# Editing a nanobody against a Streptomyces NUDIX hydrolase

The target, a NUDIX hydrolase from Streptomyces: MAAAVVLNDRDEVLLMWRHRFATDTWNWEIPSGIVEDGESLTAAAREVLEETGYQVKAAALRPLAYNQLIGGMCNAEHTVFLARDAVRIAEPTDTHEADRIGWFPLDGVQQMIDDRQIVAGVAVTGLLQLLARH

The starting nanobody, numbered sequentially along its chain: QVQLVESGGGLVQAGGSLRLSCAASGFTGEIIQYWWYRQAPGKEREWVAAIDSDDGETWYADSVKGRFTISRDNAKNTVYLQMNSLKPEDTAVYYCNVYELGEEDRVEMYWGQGTQVTVSA

Computed backbone of the complex, before any changes:
Amino acid sequence: MAAAVVLNDRDEVLLMWRHRFATDTWNWEIPSGIVEDGESLTAAAREVLEETGYQVKAAALRPLAYNQLIGGMCNAEHTVFLARDAVRIAEPTDTHEADRIGWFPLDGVQQMIDDRQIVAGVAVTGLLQLLARH
Amino acid sequence: QVQLVESGGGLVQAGGSLRLSCAASGFTGEIIQYWWYRQAPGKEREWVAAIDSDDGETWYADSVKGRFTISRDNAKNTVYLQMNSLKPEDTAVYYCNVYELGEEDRVEMYWGQGTQVTVSA
């Protein structure tokens, strides 16, 4: 899985309101999707565009976080990139999984995590790593 | 500028009902979601219910499904929580949380000060 924390010049992050059918829950998440072999940068940039309508340059993505969800039991890997300079160029094309998108102040993100408004592991990991470096 | 005014809390016997309200004012953007949270003494804050402002779709925590009903009145920028079949475990401070969508897709969130609900055996 490849994902992106998209950060703008106002210190806001791009989140999507997403339903998780397995748990019947809604939460705010970062753009993410399944990676074809060897293309995690391109996959992350593509998922941002498809899910939010914002374009980011794949070549400008920078590594932010990497984790293995169930080390020793299965090979579930998550790669999270930091993206900047996103430009809205279209309406989202994959709206089935997300109802709304918006820019959220970074200084409110810790509270959102504490209040379980952000619960997806890839989102919590990427956003907390950004908060730690910022 | 932005104000959230919660009301309707109080003391009630187990099995009783209460209706909470949260009136929102001072917004310059569009309210997109209303949430109710609660926090019991010594526990973490937990979500209770949420409603989408536009289509009225609702979500509930498992602990309150079938007993609580969230609703909204967009003309008054007000969210309600009808709480029926109350149990002592529902005793908590109940908080209103509101998301505003502004210009350039910017989102702000706001919290009310909370209203106490106490359910006696």

All structures and outcomes here come from computational prediction rather than measurement.

## 1. D52->E and R106->Y

In the binder, D52 of CDR2 forms a salt bridge with target R100, while R106 of CDR3 pairs with target E12 and rests against R10. The variant comes out far behind its parent, the starting design, in the prediction. It has no reliable placement on the target. Disturbed charge pairing may contribute, but neither edit is isolated.

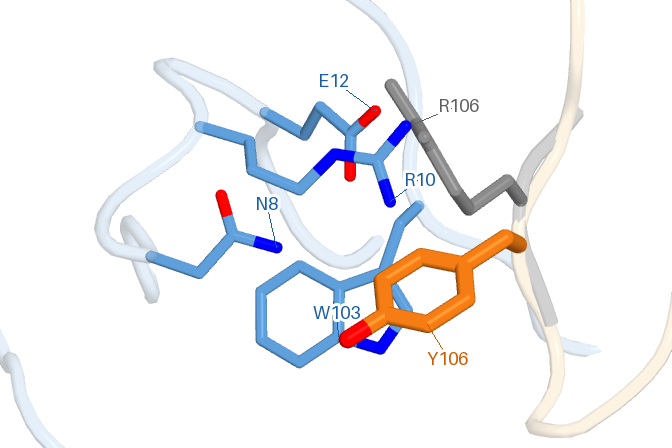
R106->Y near target R10, E12 and W103, with the old side chain gray, the new one orange and target residues blue. These views use one predicted model apiece and draw its polar contacts as dashes; the text counts only contacts that most of the models share.

## 2. I32->S, D52->V and W59->H

Binder I32 in CDR1 and D52 both meet target R100, and W59 in CDR2 lies against target W17 and W26. Together the edits are predicted to destabilize the complex. The pose is uncertain, but giving up a salt bridge and considerable nonpolar surface is a plausible cause.

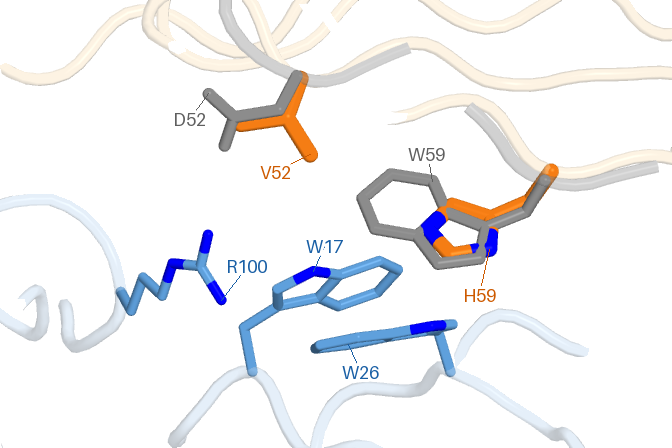
W59->H and D52->V beside target W17, W26 and R100.

## 3. D55->T

Binder D55 in CDR2 sits near another negative charge, target D99. The prediction puts this variant about level with the parent, which is retained. Threonine makes no consistent contact, and relieving that repulsion appears to be worth little by itself.

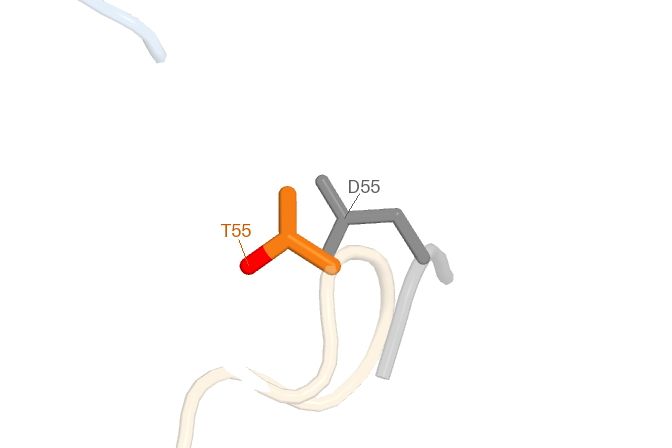
D55->T, with no target residue close enough to draw.

## 4. L101->Y, D105->Y and V107->L

In CDR3, L101 grazes target I101, D105 bonds to target Y54 and R88, and V107 sits against target G102 and F104. Both D105 and V107 also hydrogen-bond to target W103, backbone to backbone. The variant falls behind in the prediction. No dependable pose emerges; larger side chains may crowd this strand-like pairing.

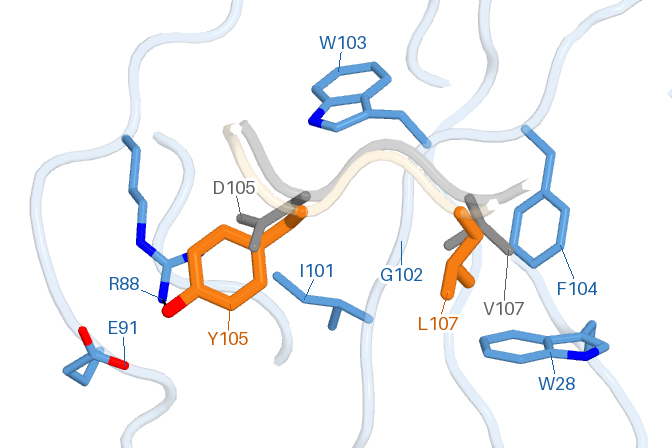
D105->Y and V107->L with target R88, G102, W103 and F104.

## 5. D105->V, R106->K and V107->K

These edits replace the CDR3 stretch that runs along target W103 and reaches R88, E12 and F104. They are predicted to destabilize the complex greatly. The new contacts are unclear, but valine cannot form aspartate's salt bridge, and lysine at 107 would bring charge to a nonpolar contact.

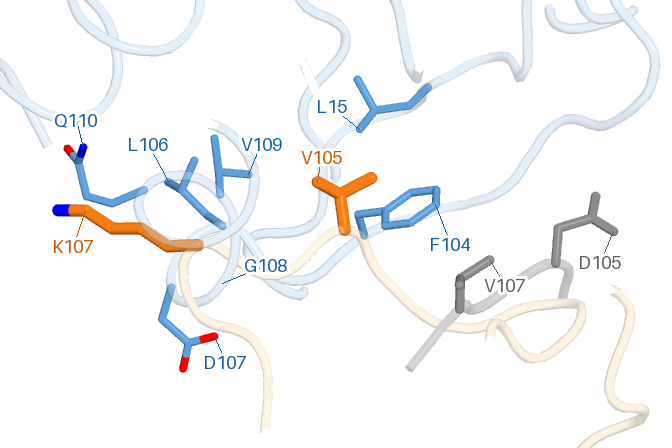
D105->V and V107->K, overlaid on the parent's pose, with target L15, F104 and L106.

## 6. I32->V

Binder I32, which leans on target R100, is shortened by one carbon. The variant comes out behind in the prediction and lacks a trustworthy pose. Isoleucine's bulk seems useful, though whether for touching the target or shaping CDR1 is unclear.

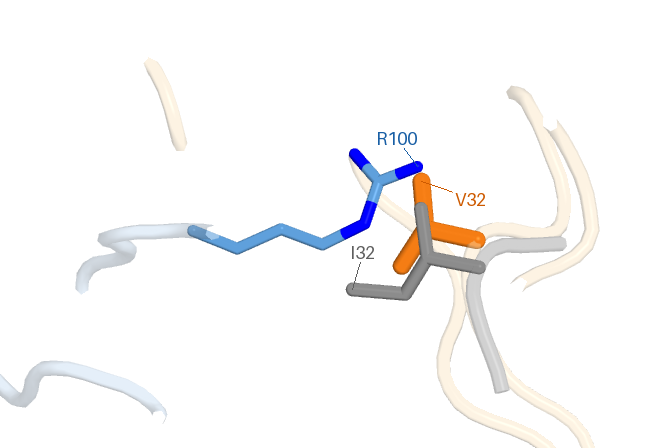
I32->V next to target R100.

## 7. D54->L and D105->H

Binder D54 in CDR2 only brushes target R100, while D105 has its hydrogen bond to target Y54 and salt bridge to R88. Predicted stability is about unchanged, so the parent stays.

The new L54 contacts target H96 and D99, and H105 hydrogen-bonds to target R88 while keeping the backbone pairing. Target R100 loses binder I32 but gains a salt bridge with D55. Gains and losses may cancel.

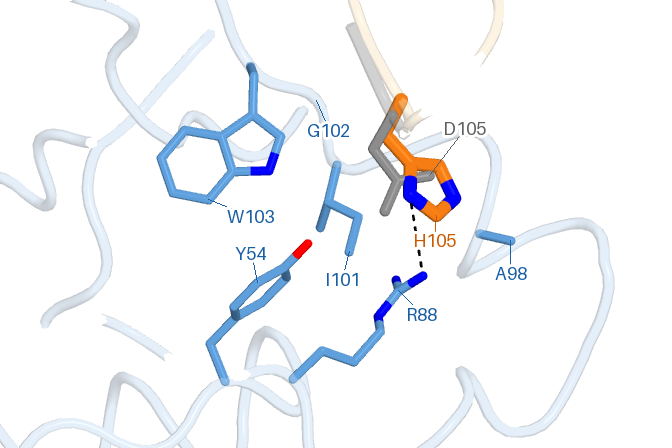
D105->H among target Y54, R88 and W103.

## 8. I32->V and D105->G

This variant trims binder I32, beside target R100, and removes the side chain that bonds to target Y54 and R88. In the prediction it lands behind the parent, without a settled pose. Glycine could loosen CDR3, but I32->V is unfavorable alone and may account for the result.

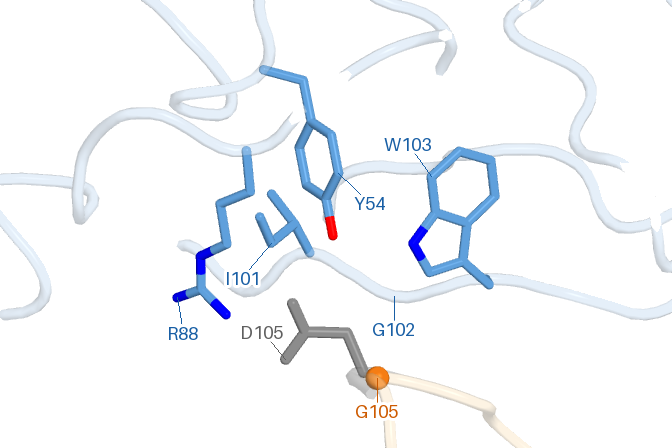
D105->G with target Y54, R88 and W103.

## 9. L101->T, R106->Y and V107->R

In CDR3, L101 lightly touches target I101, R106 meets target R10 and E12, and V107 covers target G102 and F104. A large destabilization is predicted. With no reliable pose the cause is uncertain, although a long, charged arginine seems ill suited to valine's nonpolar site.

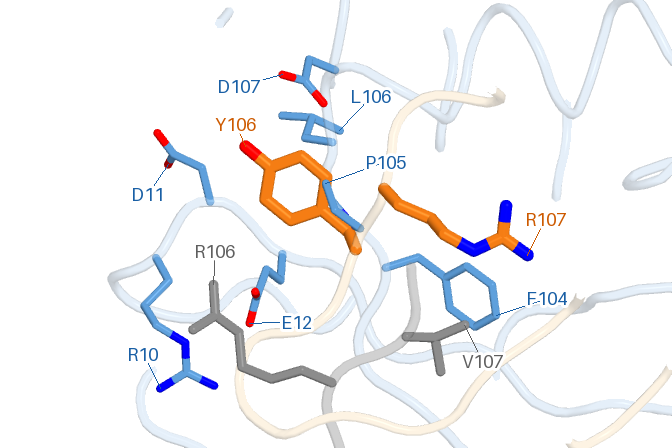
R106->Y and V107->R, overlaid on the parent's pose, with target R10, E12 and F104.

## 10. M109->Q

Binder M109 in CDR3 rests against target M112. The variant comes out ahead in the prediction and becomes the parent.

Glutamine hydrogen-bonds to target Q111 and Q117, and binder Y99 gains contact with target W28. An amide can both donate and accept hydrogen bonds, so it probably suits these polar neighbors better than methionine does.

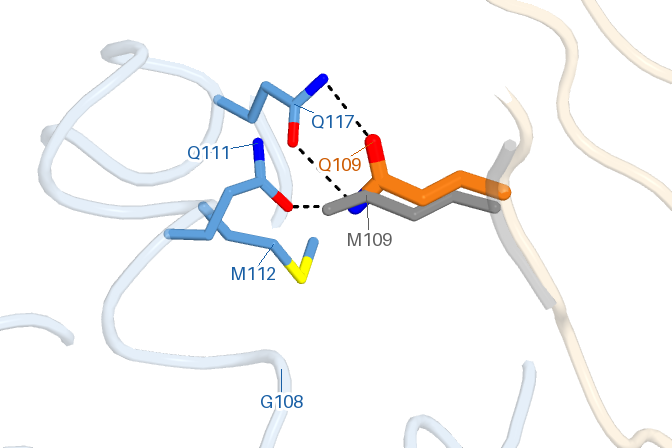
M109->Q among target Q111, M112 and Q117.

## 11. W59->F, N97->Y and Y99->H

Binder W59 lies on target W17 and W26. In CDR3, N97 and Y99 hydrogen-bond to target Q117, and Y99 also touches target W28 and F104. The prediction is roughly a tie, and the edits are not kept.

F59 retains the tryptophan contacts, Y97 and H99 still bond to target Q117, and H99 keeps target W28 but not F104. Binder Q33 gains a hydrogen bond to target W28 as Q109 loses its bond to target Q111. Broadly preserved chemistry likely explains the tie.

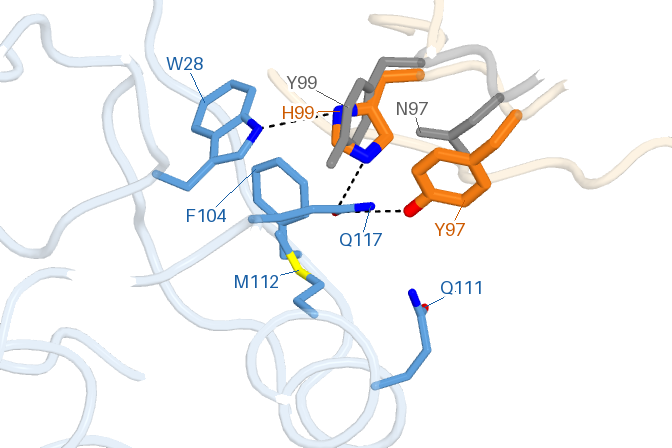
Y99->H and N97->Y near target W28, F104 and Q117.

## 12. Q33->N, E104->G and E108->K

In CDR1, Q33 contacts target W17 and W28. In CDR3, E104 forms a salt bridge with target R10, and E108 skims target P105. The edits are predicted to stabilize the complex, and all carry forward.

N33 keeps target W17, G104 grazes target W103, and K108 has no lasting contact. Binder E30 gains a salt bridge to target R100, while I32 and D52 now reach target W17. The shorter residue at 33 may let its neighbors settle closer, but no edit can be credited individually.

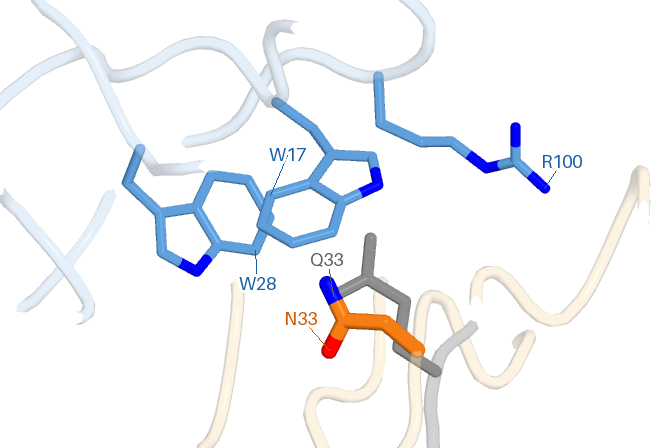
Q33->N beside target W17, W28 and R100.

## 13. W59->I and R106->V

In this parent, binder W59 spans target W17, T25 and W26, and R106 lies along target R10. The prediction leaves the variant far behind.

I59 keeps target T25 and W26, and V106 touches target E12. However, binder positions 59 and 32 both lose target W17, and D105 loses its bond to target Y54. Small branched side chains may lack the reach needed at either edited site.

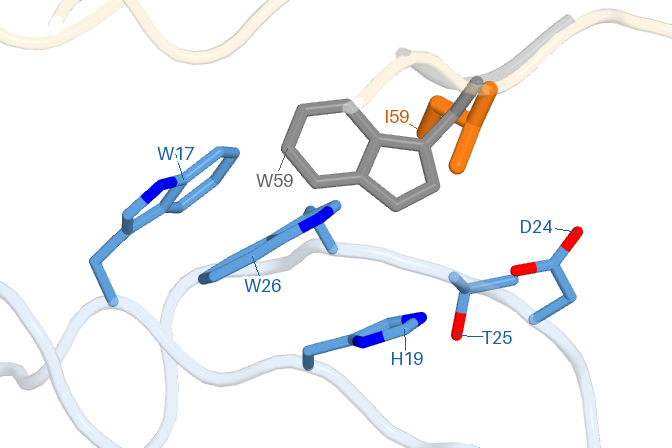
W59->I with target W17, T25 and W26.

## 14. D55->T and E57->G

In CDR2, D55 now just brushes target W26, and E57 grazes target H19 and W26. This variant comes out ahead in the prediction and takes over as parent.

G57 makes no steady contact, but T55 and D52 settle against target W26, and D52 is no longer close to the like charge of target D99. Since D55->T alone was neutral in the starting design, any benefit from it may depend on glycine's flexibility or on the edits adopted since.

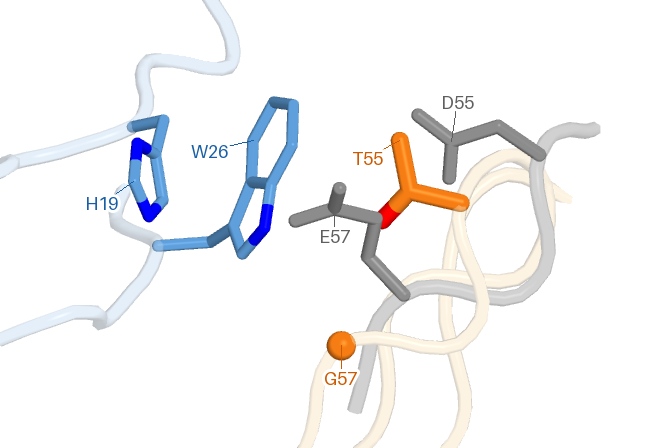
D55->T and E57->G near target H19 and W26.

## 15. I32->S, R106->P and V107->L

Binder I32 now contacts target W17, W28 and R100, while R106 meets target R10 and V107 meets target G102 and F104. These edits are predicted to destabilize the complex severely, and the parent stands. No clear pose results. Serine would sacrifice nonpolar packing, and proline could distort the backbone that pairs with target W103.

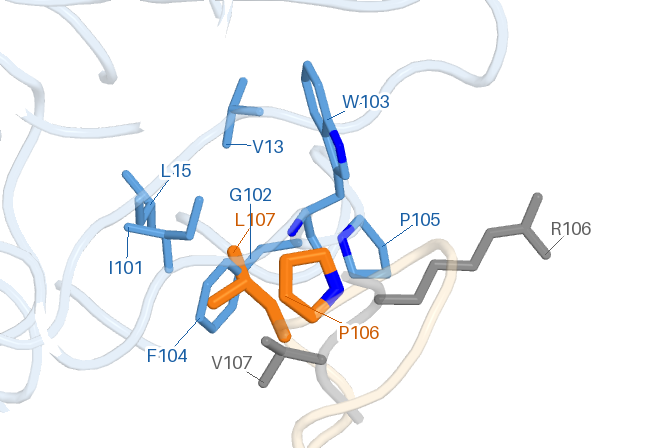
V107->L and R106->P, overlaid on the parent's pose, with target G102, W103 and F104.

## The resulting design

Variant 14 is the best overall, far ahead of the start in the prediction and with a confidently modelled interface. It carries Q33->N, D55->T, E57->G, E104->G, E108->K and M109->Q.

Its sequence: QVQLVESGGGLVQAGGSLRLSCAASGFTGEIINYWWYRQAPGKEREWVAAIDSDTGGTWYADSVKGRFTISRDNAKNTVYLQMNSLKPEDTAVYYCNVYELGEGDRVKQYWGQGTQVTVSA

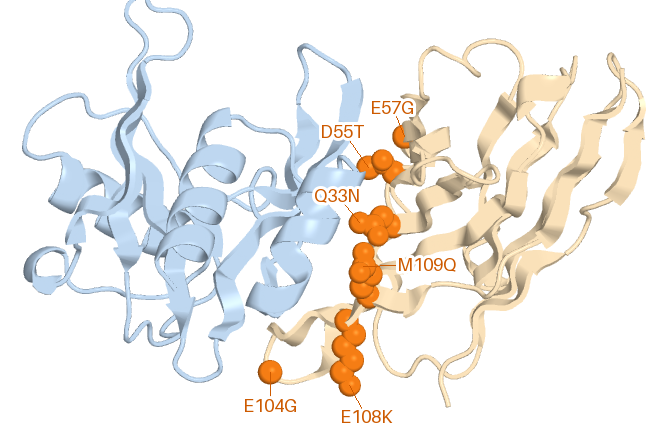
The final complex, with the target pale blue, the binder pale orange and side chains that differ from the start as orange spheres.

## What this target wants

The predictions favor a CDR3 whose backbone pairs with target W103 at binder positions 105 and 107. They favor compact, nonpolar valine at 107 and a polar partner for target R88 at 105, where histidine was tolerated alongside another edit. Around target Q111 and Q117 they favor hydrogen-bonding side chains: binder Y37, N97, Y99 and Q109, the last being the only improvement isolated by a single edit.

Against target W17, W26 and W28, the favored binder offers isoleucine at 32 and aromatic rings at 35, 59 and 99, while acidic E30 and D52 pair with target R100. Small, uncharged residues at 55 and 57 are favored as a pair.

The predictions argue against shrinking binder I32. Every variant that replaces R106 or V107 also falls behind, although those edits always come with others, so their individual costs remain uncertain.